Engineer: The target is the flagellar protein FliJ: MAGRGNLSALALINDIKQHELDMIGVELSALRAQQDDFARQRQALSDSAARESAESTSDMRVYLHAYLSSVDRQRQGLLVESDKLSAQIEVLEEKLFDTFRESKTTRTVLARAQANVDLEAQRAEYAELDDVSRAMSFQKGALF

The starting minibinder is: GLSLEEQKLVRNAIKGAEKLEKSDKASDEQKKIARAYRIAVETTDESDVIPLALAGLNYIRKNQ

A model of the two together, with the target as the first chain:
């Protein structure tokens, strides 16, 4: 029956979309965790710079300037890497949204196709019951 | 019913899926998925077929 072949094809497509959603979600989670780690590293550098600035003496001022310059370079590098992650995350979020939309559409079509198969099976069952009822009516009438 | 542009979209999805299904360059997995899209677009009622045709064309574009 054409409906059964259609259901198998739709089910496969739906399974592929579900797998793709899972894969994108795992990758997004990993990228977001890495971005959070960069944010923590940037904050730790800021905290260290503030502490060293507050604790510095005049004898150590030249070392403080070199240290603060190094901190600034490190924080800027982390910001650049975070911006790269943000771009990757945006691309994946768009892909996730598109894949989710396709998955919802496929699921809806699959549900409708299944309902049509169930309806046709019901109609065939009712046709058989109607035939039995009509045959029994003819048989009953012939006895009388 | 389907507009003329929608009918063209459906035909293109079927033809593209057939081409990928028969491609020597396509993996066995790609051929299996292309076959699924071809069958789905060929057999789905016209009220539901356009989203499947679009999804099939997108898959074909990414995998040809």
């Amino acid at each position: 029956m054409a409906g059964r072949g259609n259901l198998s094809a739709l089910a496969l497509i739906n399974d592929i979309k579900q797998h793709e959603l899972d894969m994108i979600g795992v990758e997004l989670s990993a990228l977001r965790a890495q971005q959070d780690d960069f944010a923590r590293q940037r904050q730790a550098l800021s905290d260290s710079a503030a502490r060293e600035s507050a604790e510095s003496t005049s004898d150590m001022r030249v070392y403080l300037h070199a240290y603060l310059s190094s901190v600034d370079r490190q924080r800027q590098g982390l910001l650049v890497e975070s911006d790269k992650l943000s771009a990757q995350i945006e691309v994946l979020e768009e892909k996730l949204f598109d894949t989710f939309r396709e998955s919802k559409t496929t699921r809806t079509v699959l549900a409708r196709a299944q309902a049509n198969v169930d309806l046709e099976a019901q109609r065939a069952e009712y046709a058989e019951l109607d035939d039995v009822s009509r045959a029994m009516s003819f048989q009953k009438g012939a006895l009388f | 019913g389907l507009s003329l542009e929608e009918q063209k979209l459906v035909r293109n999805a079927i033809k593209g899926a057939e081409k990928l299904e028969k491609s020597d360059k396509a993996s066995d997995e790609q051929k299996k998925i292309a076959r699924a899209y071809r069958i789905a677009v060929e057999t789905t009622d016209e009220s539901d077929v356009i989203p499947l045709a679009l999804a099939g064309l997108n898959y074909i574009r990414k995998n040809q």

Analyst: Every structure and outcome here is a computed prediction, with nothing measured in a lab.

Engineer: The first trial is Lys8Glu/Asn58Arg. Binder Lys8, in helix 1, has no steady target contact, and Asn58, in helix 3, grazes target Glu102. Does predicted binding go down?

Analyst: No, it stays level, so the start remains the working design. Binder Arg58 forms a salt bridge with target Glu102, and another appears at binder Lys62. The contacts don't explain why this brings no gain.

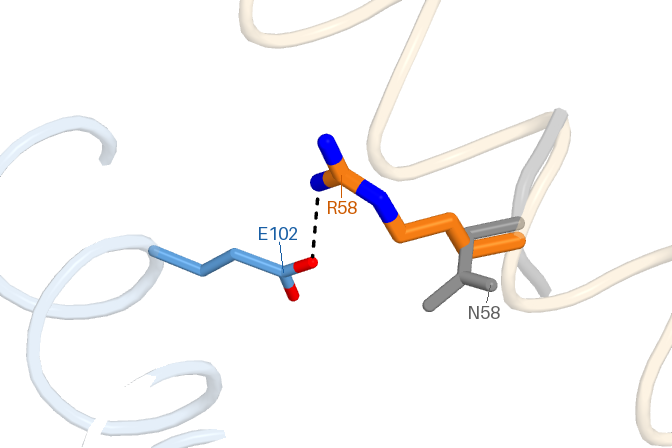
Asn58Arg beside target Glu102, with the old side chain gray, the new one orange and the target blue. Each close-up shows one of several predicted models, with close polar atoms joined by dashes; only those that persist from model to model count as bonds in the text.

Engineer: Binder Ile39, in helix 2, rests on target Ala9, and Leu52, in helix 3, on target Leu10 and Val109. Tighter or looser after Ile39Lys/Leu52Ile?

Analyst: Looser, by prediction, so neither is kept. Ile52 holds both contacts, but Lys39 only brushes target Ala9, and binder Ala36 loses Ala9. Poorer packing around that methyl group may be the cause, though either mutation could be responsible.

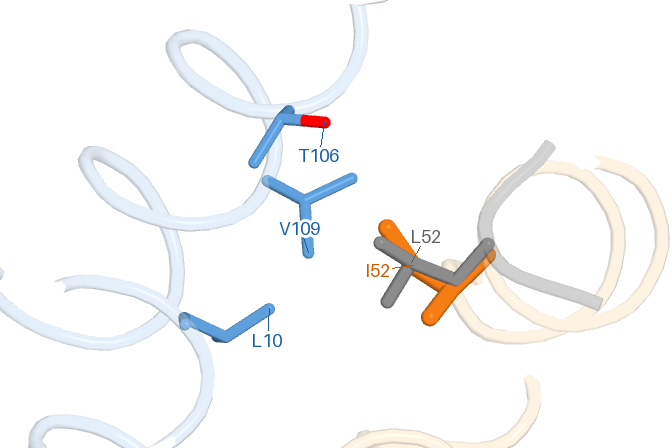
Leu52Ile with target Leu10, Thr106 and Val109.

Engineer: In helix 2, Lys32, Tyr37 and Ile39 lie against target Leu12, Ile13 and Ala9 respectively, while loop residue Thr44 hydrogen-bonds to target Asn6. Tell me whether Lys32Glu/Tyr37Val/Ile39Gln/Thr44Gln binds better or worse than the working design.

Analyst: Far worse, as modelled, and it is dropped. The binder can't be placed reliably, so new contacts are unknown. Smaller or more polar side chains probably cover this hydrophobic stretch poorly.

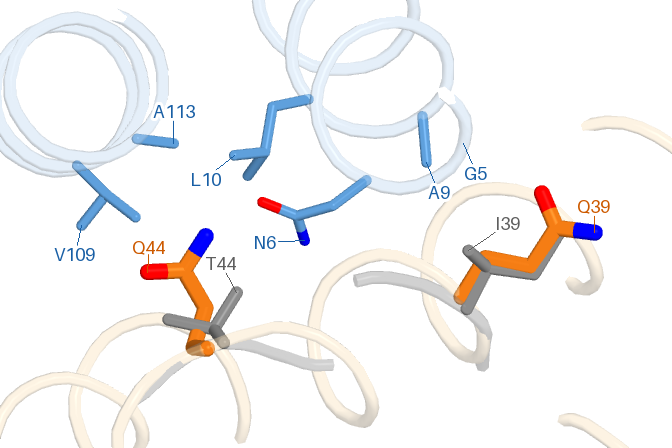
Thr44Gln and Ile39Gln, laid onto the working design's pose, near target Asn6, Ala9 and Leu10.

Engineer: Ala55 and Asn58, both in helix 3, only just reach target Glu102. Is Ala55Ile/Asn58Arg going to bind worse?

Analyst: No, it is predicted to bind far better, and becomes the working design. Ile55 packs against target Glu102 and Thr105, and Arg58 pairs with Glu102's charge, while binder Pro51 eases off Thr105. Since Arg58 brought no gain alongside Lys8Glu, the larger isoleucine probably matters, perhaps by filling space beside the salt bridge. Neither mutation is tested alone, though.

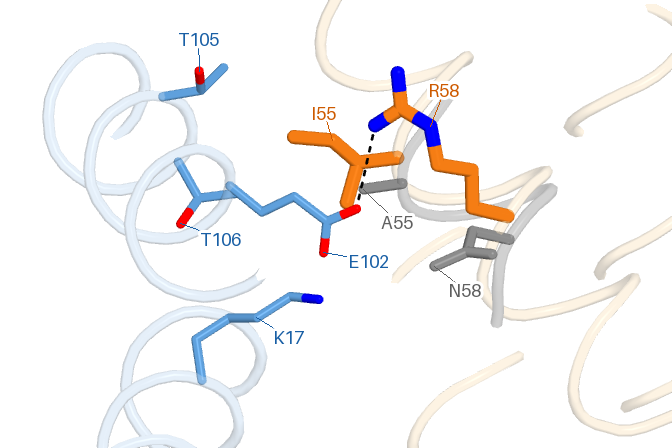
Ala55Ile and Asn58Arg with target Lys17, Glu102, Thr105 and Thr106.

Engineer: Binder Tyr37 touches target Ile13. Asp48, in the loop before helix 3, touches target Val109 and forms a salt bridge with target Arg112. Where does Tyr37His/Asp48Pro land relative to the working design?

Analyst: Far below it in predicted binding, with no dependable pose, so it is discarded. Proline cannot keep the salt bridge, and histidine offers less hydrophobic surface. Either could hurt.

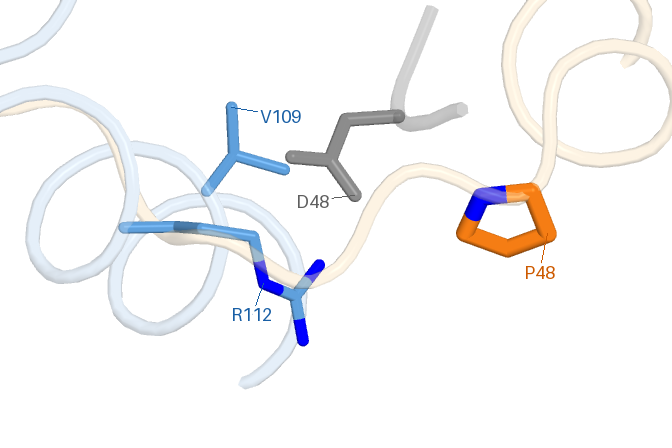
Asp48Pro, overlaid on the working design's pose, with target Val109 and Arg112.

Engineer: In helix 2, Ile33 meets target Ile16 and Ile39 meets target Ala9. Is Ile33Val/Ile39Tyr a weaker or stronger partner?

Analyst: Apparently neither, in the prediction, so the working design stands. Val33 still reaches target Ile16, and Tyr39 covers target Gly5 as well as Ala9. Both positions seem to tolerate a size change that preserves packing.

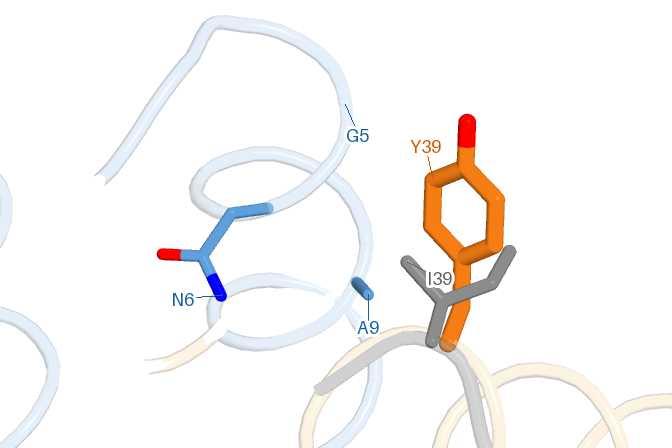
Ile39Tyr with target Gly5, Asn6 and Ala9.

Engineer: Next is Tyr37Phe/Ile39Leu/Asp48Asn/Pro51Arg. Tyr37 contacts target Ile13, Ile39 target Ala9, and Asp48 target Val109 and Arg112. Pro51, in helix 3, skims target Thr105. Does binding go down?

Analyst: Yes, predicted binding falls sharply, no clear pose emerges, and nothing is kept. Removing the binder's negative charge at 48 while adding a positive one nearby plausibly disfavors target Arg112.

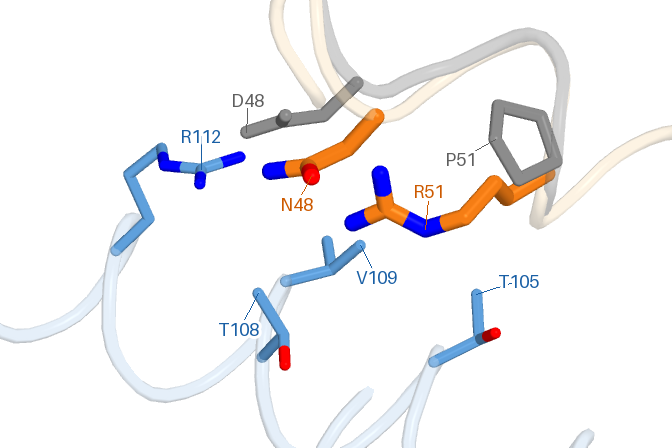
Asp48Asn and Pro51Arg, placed on the working design's pose, near target Thr105, Val109 and Arg112.

Engineer: Binder Ile39 sits on target Ala9, and Thr43, in helix 2, hydrogen-bonds to target Asn6. Binder Asp48 and Arg58 pair with target Arg112 and Glu102. Tighter or looser after Ile39Asn/Thr43Glu/Asp48Tyr/Arg58Asn?

Analyst: Much looser, as computed, so it is set aside. There is no trustworthy pose to inspect, but giving up the charges behind both salt bridges is a likely contributor.

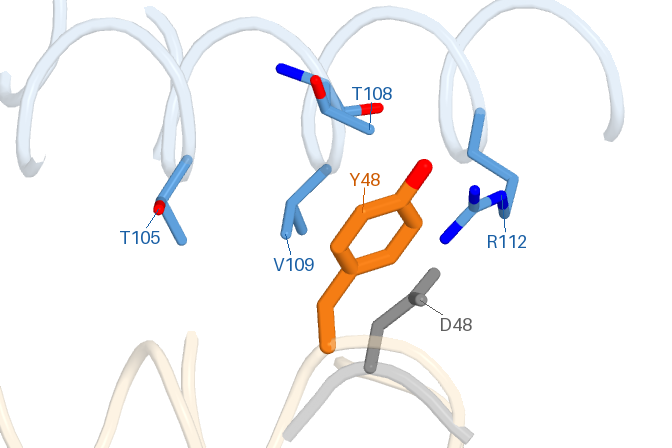
Asp48Tyr, laid onto the working design's pose, near target Thr108, Val109 and Arg112.

Engineer: Ala40, in helix 2, nestles against target Leu10, and Arg58 bridges to target Glu102. Tell me whether Ala40Val/Arg58Gln leaves binding better or worse.

Analyst: Worse, the prediction says, and neither carries forward. Val40 touches target Ala9, Leu10 and Ile13, and binder Leu52 regains target Val109, but Gln58 hardly reaches target Glu102. The lost salt bridge may outweigh the extra packing, or valine may crowd its site.

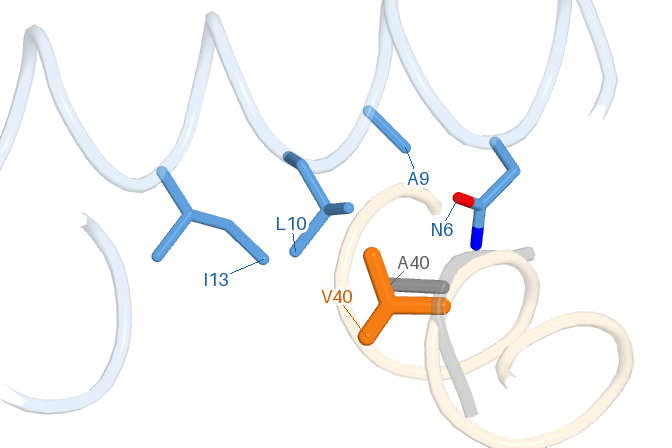
Ala40Val with target Asn6, Ala9, Leu10 and Ile13.

Engineer: Take Ile39Ser/Asp48Tyr/Ile55Lys/Arg58Trp. Ile39 covers target Ala9, Ile55 covers target Glu102 and Thr105, and binder Asp48 and Arg58 make the two salt bridges. Is it going to bind worse?

Analyst: Yes, far worse by prediction, with no settled placement, so it is dropped. Lys55 could in principle pair with target Glu102, but that seems not to offset losing two isoleucines and both original bridges.

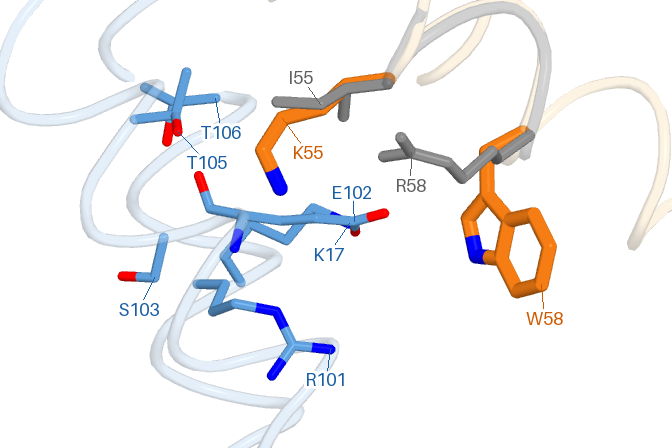
Ile55Lys and Arg58Trp, overlaid on the working design's pose, near target Arg101, Glu102 and Thr105.

Engineer: Ile39Leu/Arg58Gln replaces the isoleucine on target Ala9 and the arginine paired with target Glu102. Where does it land?

Analyst: Far below the working design in modelled binding, and it isn't kept. Leu39 only grazes target Asn6 and Ala9, and Gln58 only grazes target Glu102. Both variants with Gln58 fall back, which suggests the charge matters, and leucine's different branching may add to the cost.

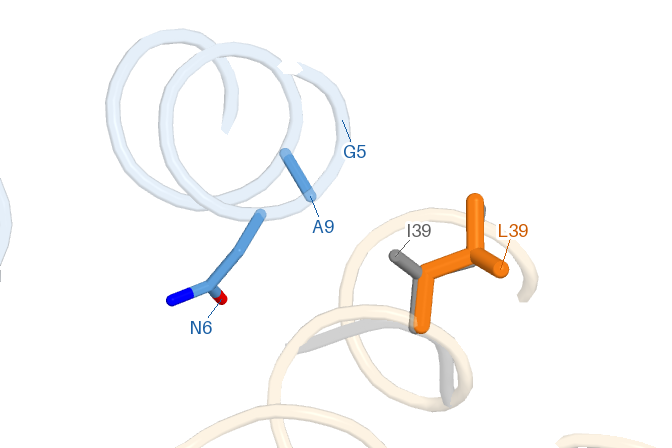
Ile39Leu with target Gly5, Asn6 and Ala9.

Engineer: Binder Ala26, in a loop, and Leu54, in helix 3, have no steady target contact. Ile33 touches target Ile16, and Tyr37 target Ile13. Is Ala26Val/Ile33Leu/Tyr37Trp/Leu54Lys a weaker or stronger partner?

Analyst: Stronger, it appears from the prediction, and all four mutations enter the working design. Leu33 spans target Ile13 and Ile16, Trp37 stays on target Ile13, and Val26 and Lys54 still make no steady contact. Fuller hydrophobic cover of the two isoleucines is a reasonable explanation, but no single mutation can be credited.

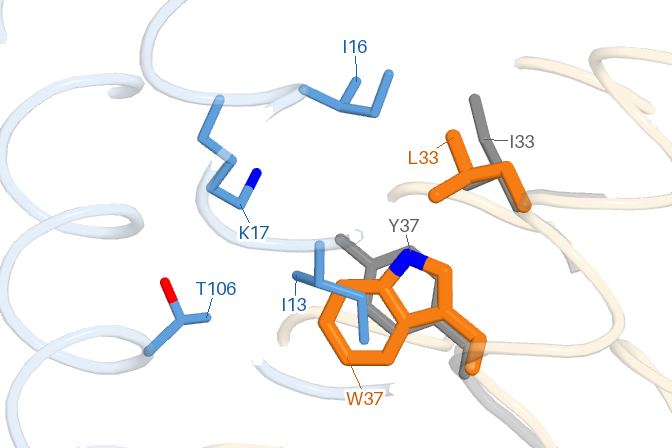
Tyr37Trp and Ile33Leu with target Ile13, Ile16, Lys17 and Thr106.

Engineer: Ala36, in helix 2, is tucked among target Ala9, Leu12 and Ile13, and Ile55 lies on target Glu102 and Thr105. After Ala36Val/Ile55Arg, does binding go down?

Analyst: Yes, steeply in the prediction, leaving no reliable pose, so both are discarded. Valine may be too bulky for alanine's niche, and a flexible, charged arginine may not reproduce isoleucine's packing.

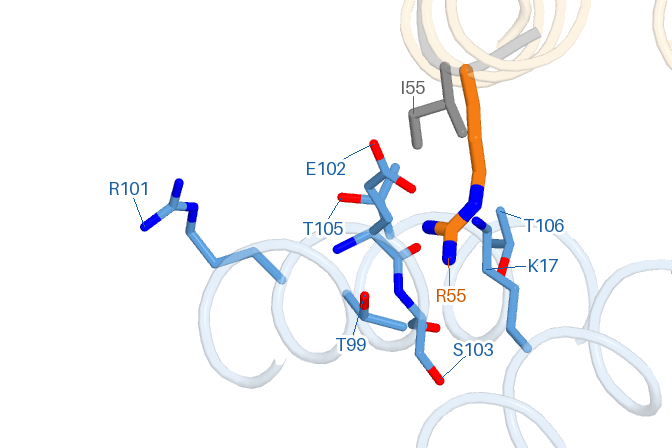
Ile55Arg, placed on the working design's pose, near target Lys17, Glu102 and Thr105.

Engineer: Binder Thr43 hydrogen-bonds to target Asn6, Asp48 pairs with target Arg112, Pro51 brushes target Thr105, and Leu52 rests on target Leu10. Tighter or looser after Thr43Arg/Asp48Asn/Pro51Ile/Leu52Phe?

Analyst: Far looser, as modelled, and the working design stays. The placement is uncertain, so I can only infer that the lost charge pair and three bulkier side chains spoil the fit.

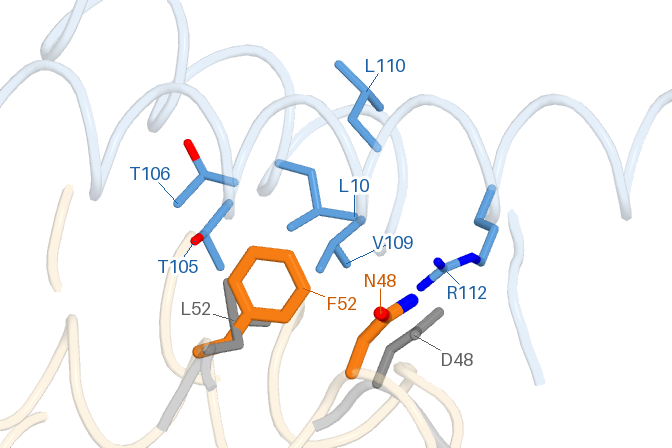
Leu52Phe and Asp48Asn, laid onto the working design's pose, near target Leu10, Val109 and Arg112.

Engineer: Binder Lys32 leans on target Leu12, Thr43 and Thr44 hydrogen-bond to target Asn6, and Asp48 meets target Val109 and Arg112. Tell me whether Lys32Val/Thr43His/Thr44Ser/Asp48Glu binds better or worse.

Analyst: Much worse is the prediction, without a credible pose, so none is adopted. Serine keeps a hydroxyl and glutamate keeps the charge, so exact reach and shape may matter, although Val32 or His43 could equally be responsible.

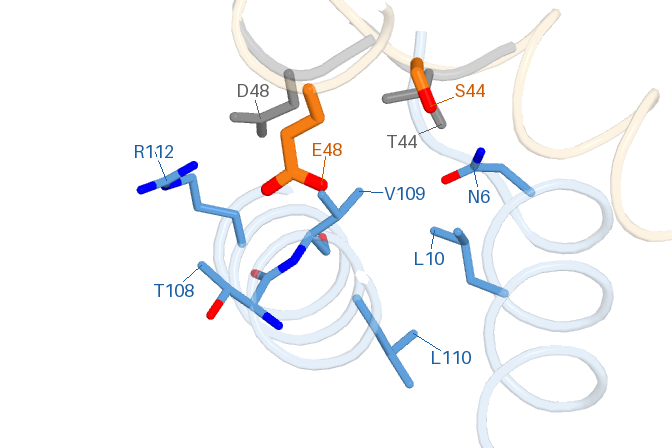
Asp48Glu and Thr44Ser, overlaid on the working design's pose, near target Asn6, Val109 and Arg112.

Engineer: Binder Lys8 has no steady partner on the target. Trp37 covers target Ile13, Asp48 bridges to target Arg112, and Ile55 meets target Glu102 and Thr105. Is Lys8Phe/Trp37Tyr/Asp48Glu/Ile55Ala going to bind worse?

Analyst: Yes, it is expected to bind far worse, and is dropped. No pose is convincing. Positions 37 and 55 revert to their smaller starting residues, probably sacrificing packing, and Glu48 is again a suspect.

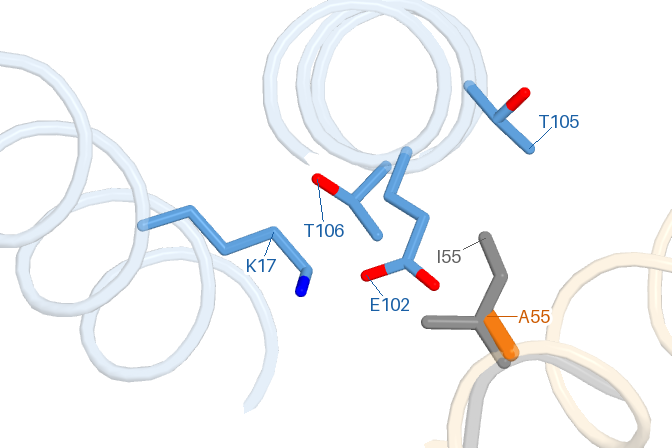
Ile55Ala, placed on the working design's pose, near target Glu102, Thr105 and Thr106.

Engineer: Binder Leu33 lies across target Ile13 and Ile16, and Leu52 against target Leu10. Asp48 and Arg58 pair with target Arg112 and Glu102. Where does Leu33Arg/Asp48Thr/Leu52Glu/Arg58Tyr land?

Analyst: Far below the working design, by prediction, so it isn't kept. Its contacts can't be read reliably, but it puts charges at two hydrophobic sites and removes them from two salt bridges, all plausibly costly.

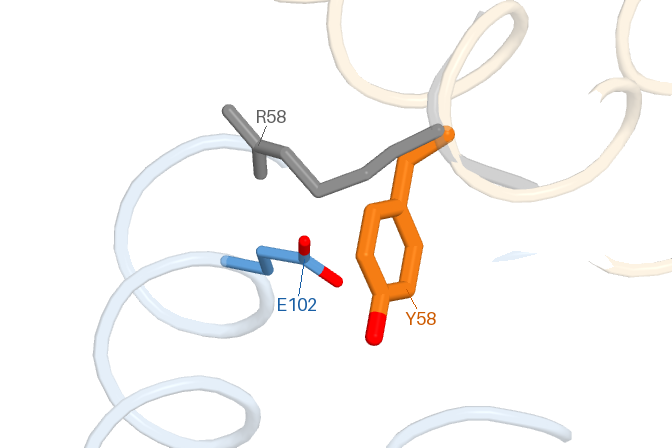
Arg58Tyr, laid onto the working design's pose, beside target Glu102.

Engineer: Binder Ala36 fits among target Ala9, Leu12 and Ile13, while Pro51 lightly contacts target Thr105. Is Ala36Val/Pro51Arg a weaker or stronger partner?

Analyst: Much weaker, it appears from the model, with no secure pose, and it is discarded. Crowding at 36 would fit both Val36 variants, but Arg51 also features in an earlier large loss, so the cause stays open.

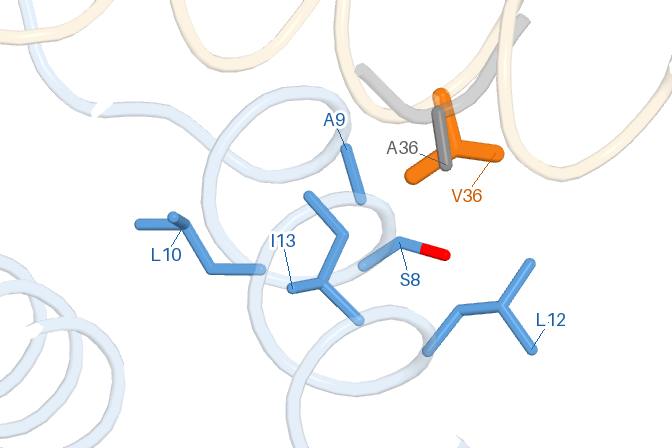
Ala36Val, overlaid on the working design's pose, near target Ala9, Leu12 and Ile13.

Engineer: Leu33Arg/Ala36Asp changes the leucine on target Ile13 and Ile16, and the alanine among target Ala9, Leu12 and Ile13. Does binding go down?

Analyst: Yes, computed binding drops a long way, and the working design stands. The binder has no dependable placement, probably because burying charges against nonpolar side chains strips away their water and offers no partner in return.

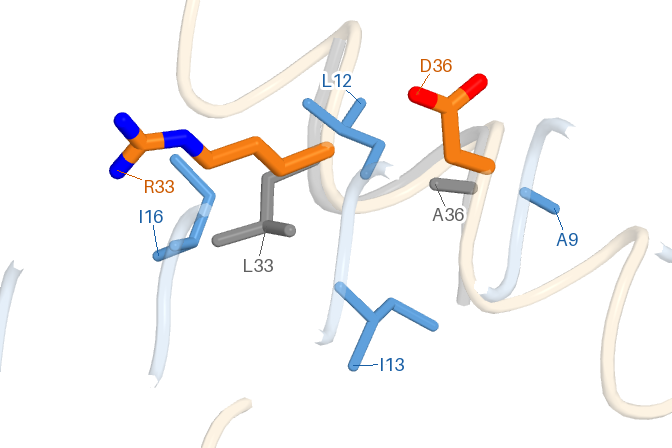
Ala36Asp and Leu33Arg, placed on the working design's pose, near target Ala9, Leu12, Ile13 and Ile16.

Engineer: Which design is best overall?

Analyst: The one carrying Ala26Val/Ile33Leu/Tyr37Trp/Leu54Lys/Ala55Ile/Asn58Arg. Its interface is modelled with confidence, and it is predicted to bind far better than the start. Its sequence is: GLSLEEQKLVRNAIKGAEKLEKSDKVSDEQKKLARAWRIAVETTDESDVIPLAKIGLRYIRKNQ

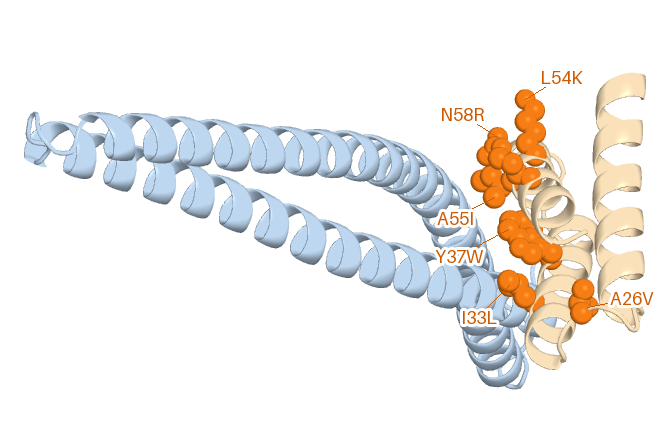
The whole final complex, with the target pale blue, the binder pale orange and side chains that differ from the start as orange spheres.

Engineer: So what does FliJ want from a binder?

Analyst: The predictions favor hydrophobic cover for target Ala9, Leu10, Leu12, Ile13 and Ile16. On the binder, that means large nonpolar side chains such as Leu33, Trp37 and Leu52 around small alanines at 36 and 40, with Lys32 lying along target Leu12. Position 39 should stay packed against target Ala9, as isoleucine and tyrosine do.

They also favor matched polar partners: binder Thr43 and Thr44 for target Asn6, Asp48 for target Arg112, and Arg58 for target Glu102, with nonpolar Ile55 packed beside that last bridge.

They disfavor charges at 33, 36, 39, 52 or 55, extra bulk at 36, arginine at 51, and replacing Asp48 or Arg58. Every trial combines mutations, so these preferences are inferred from recurring patterns rather than isolated effects.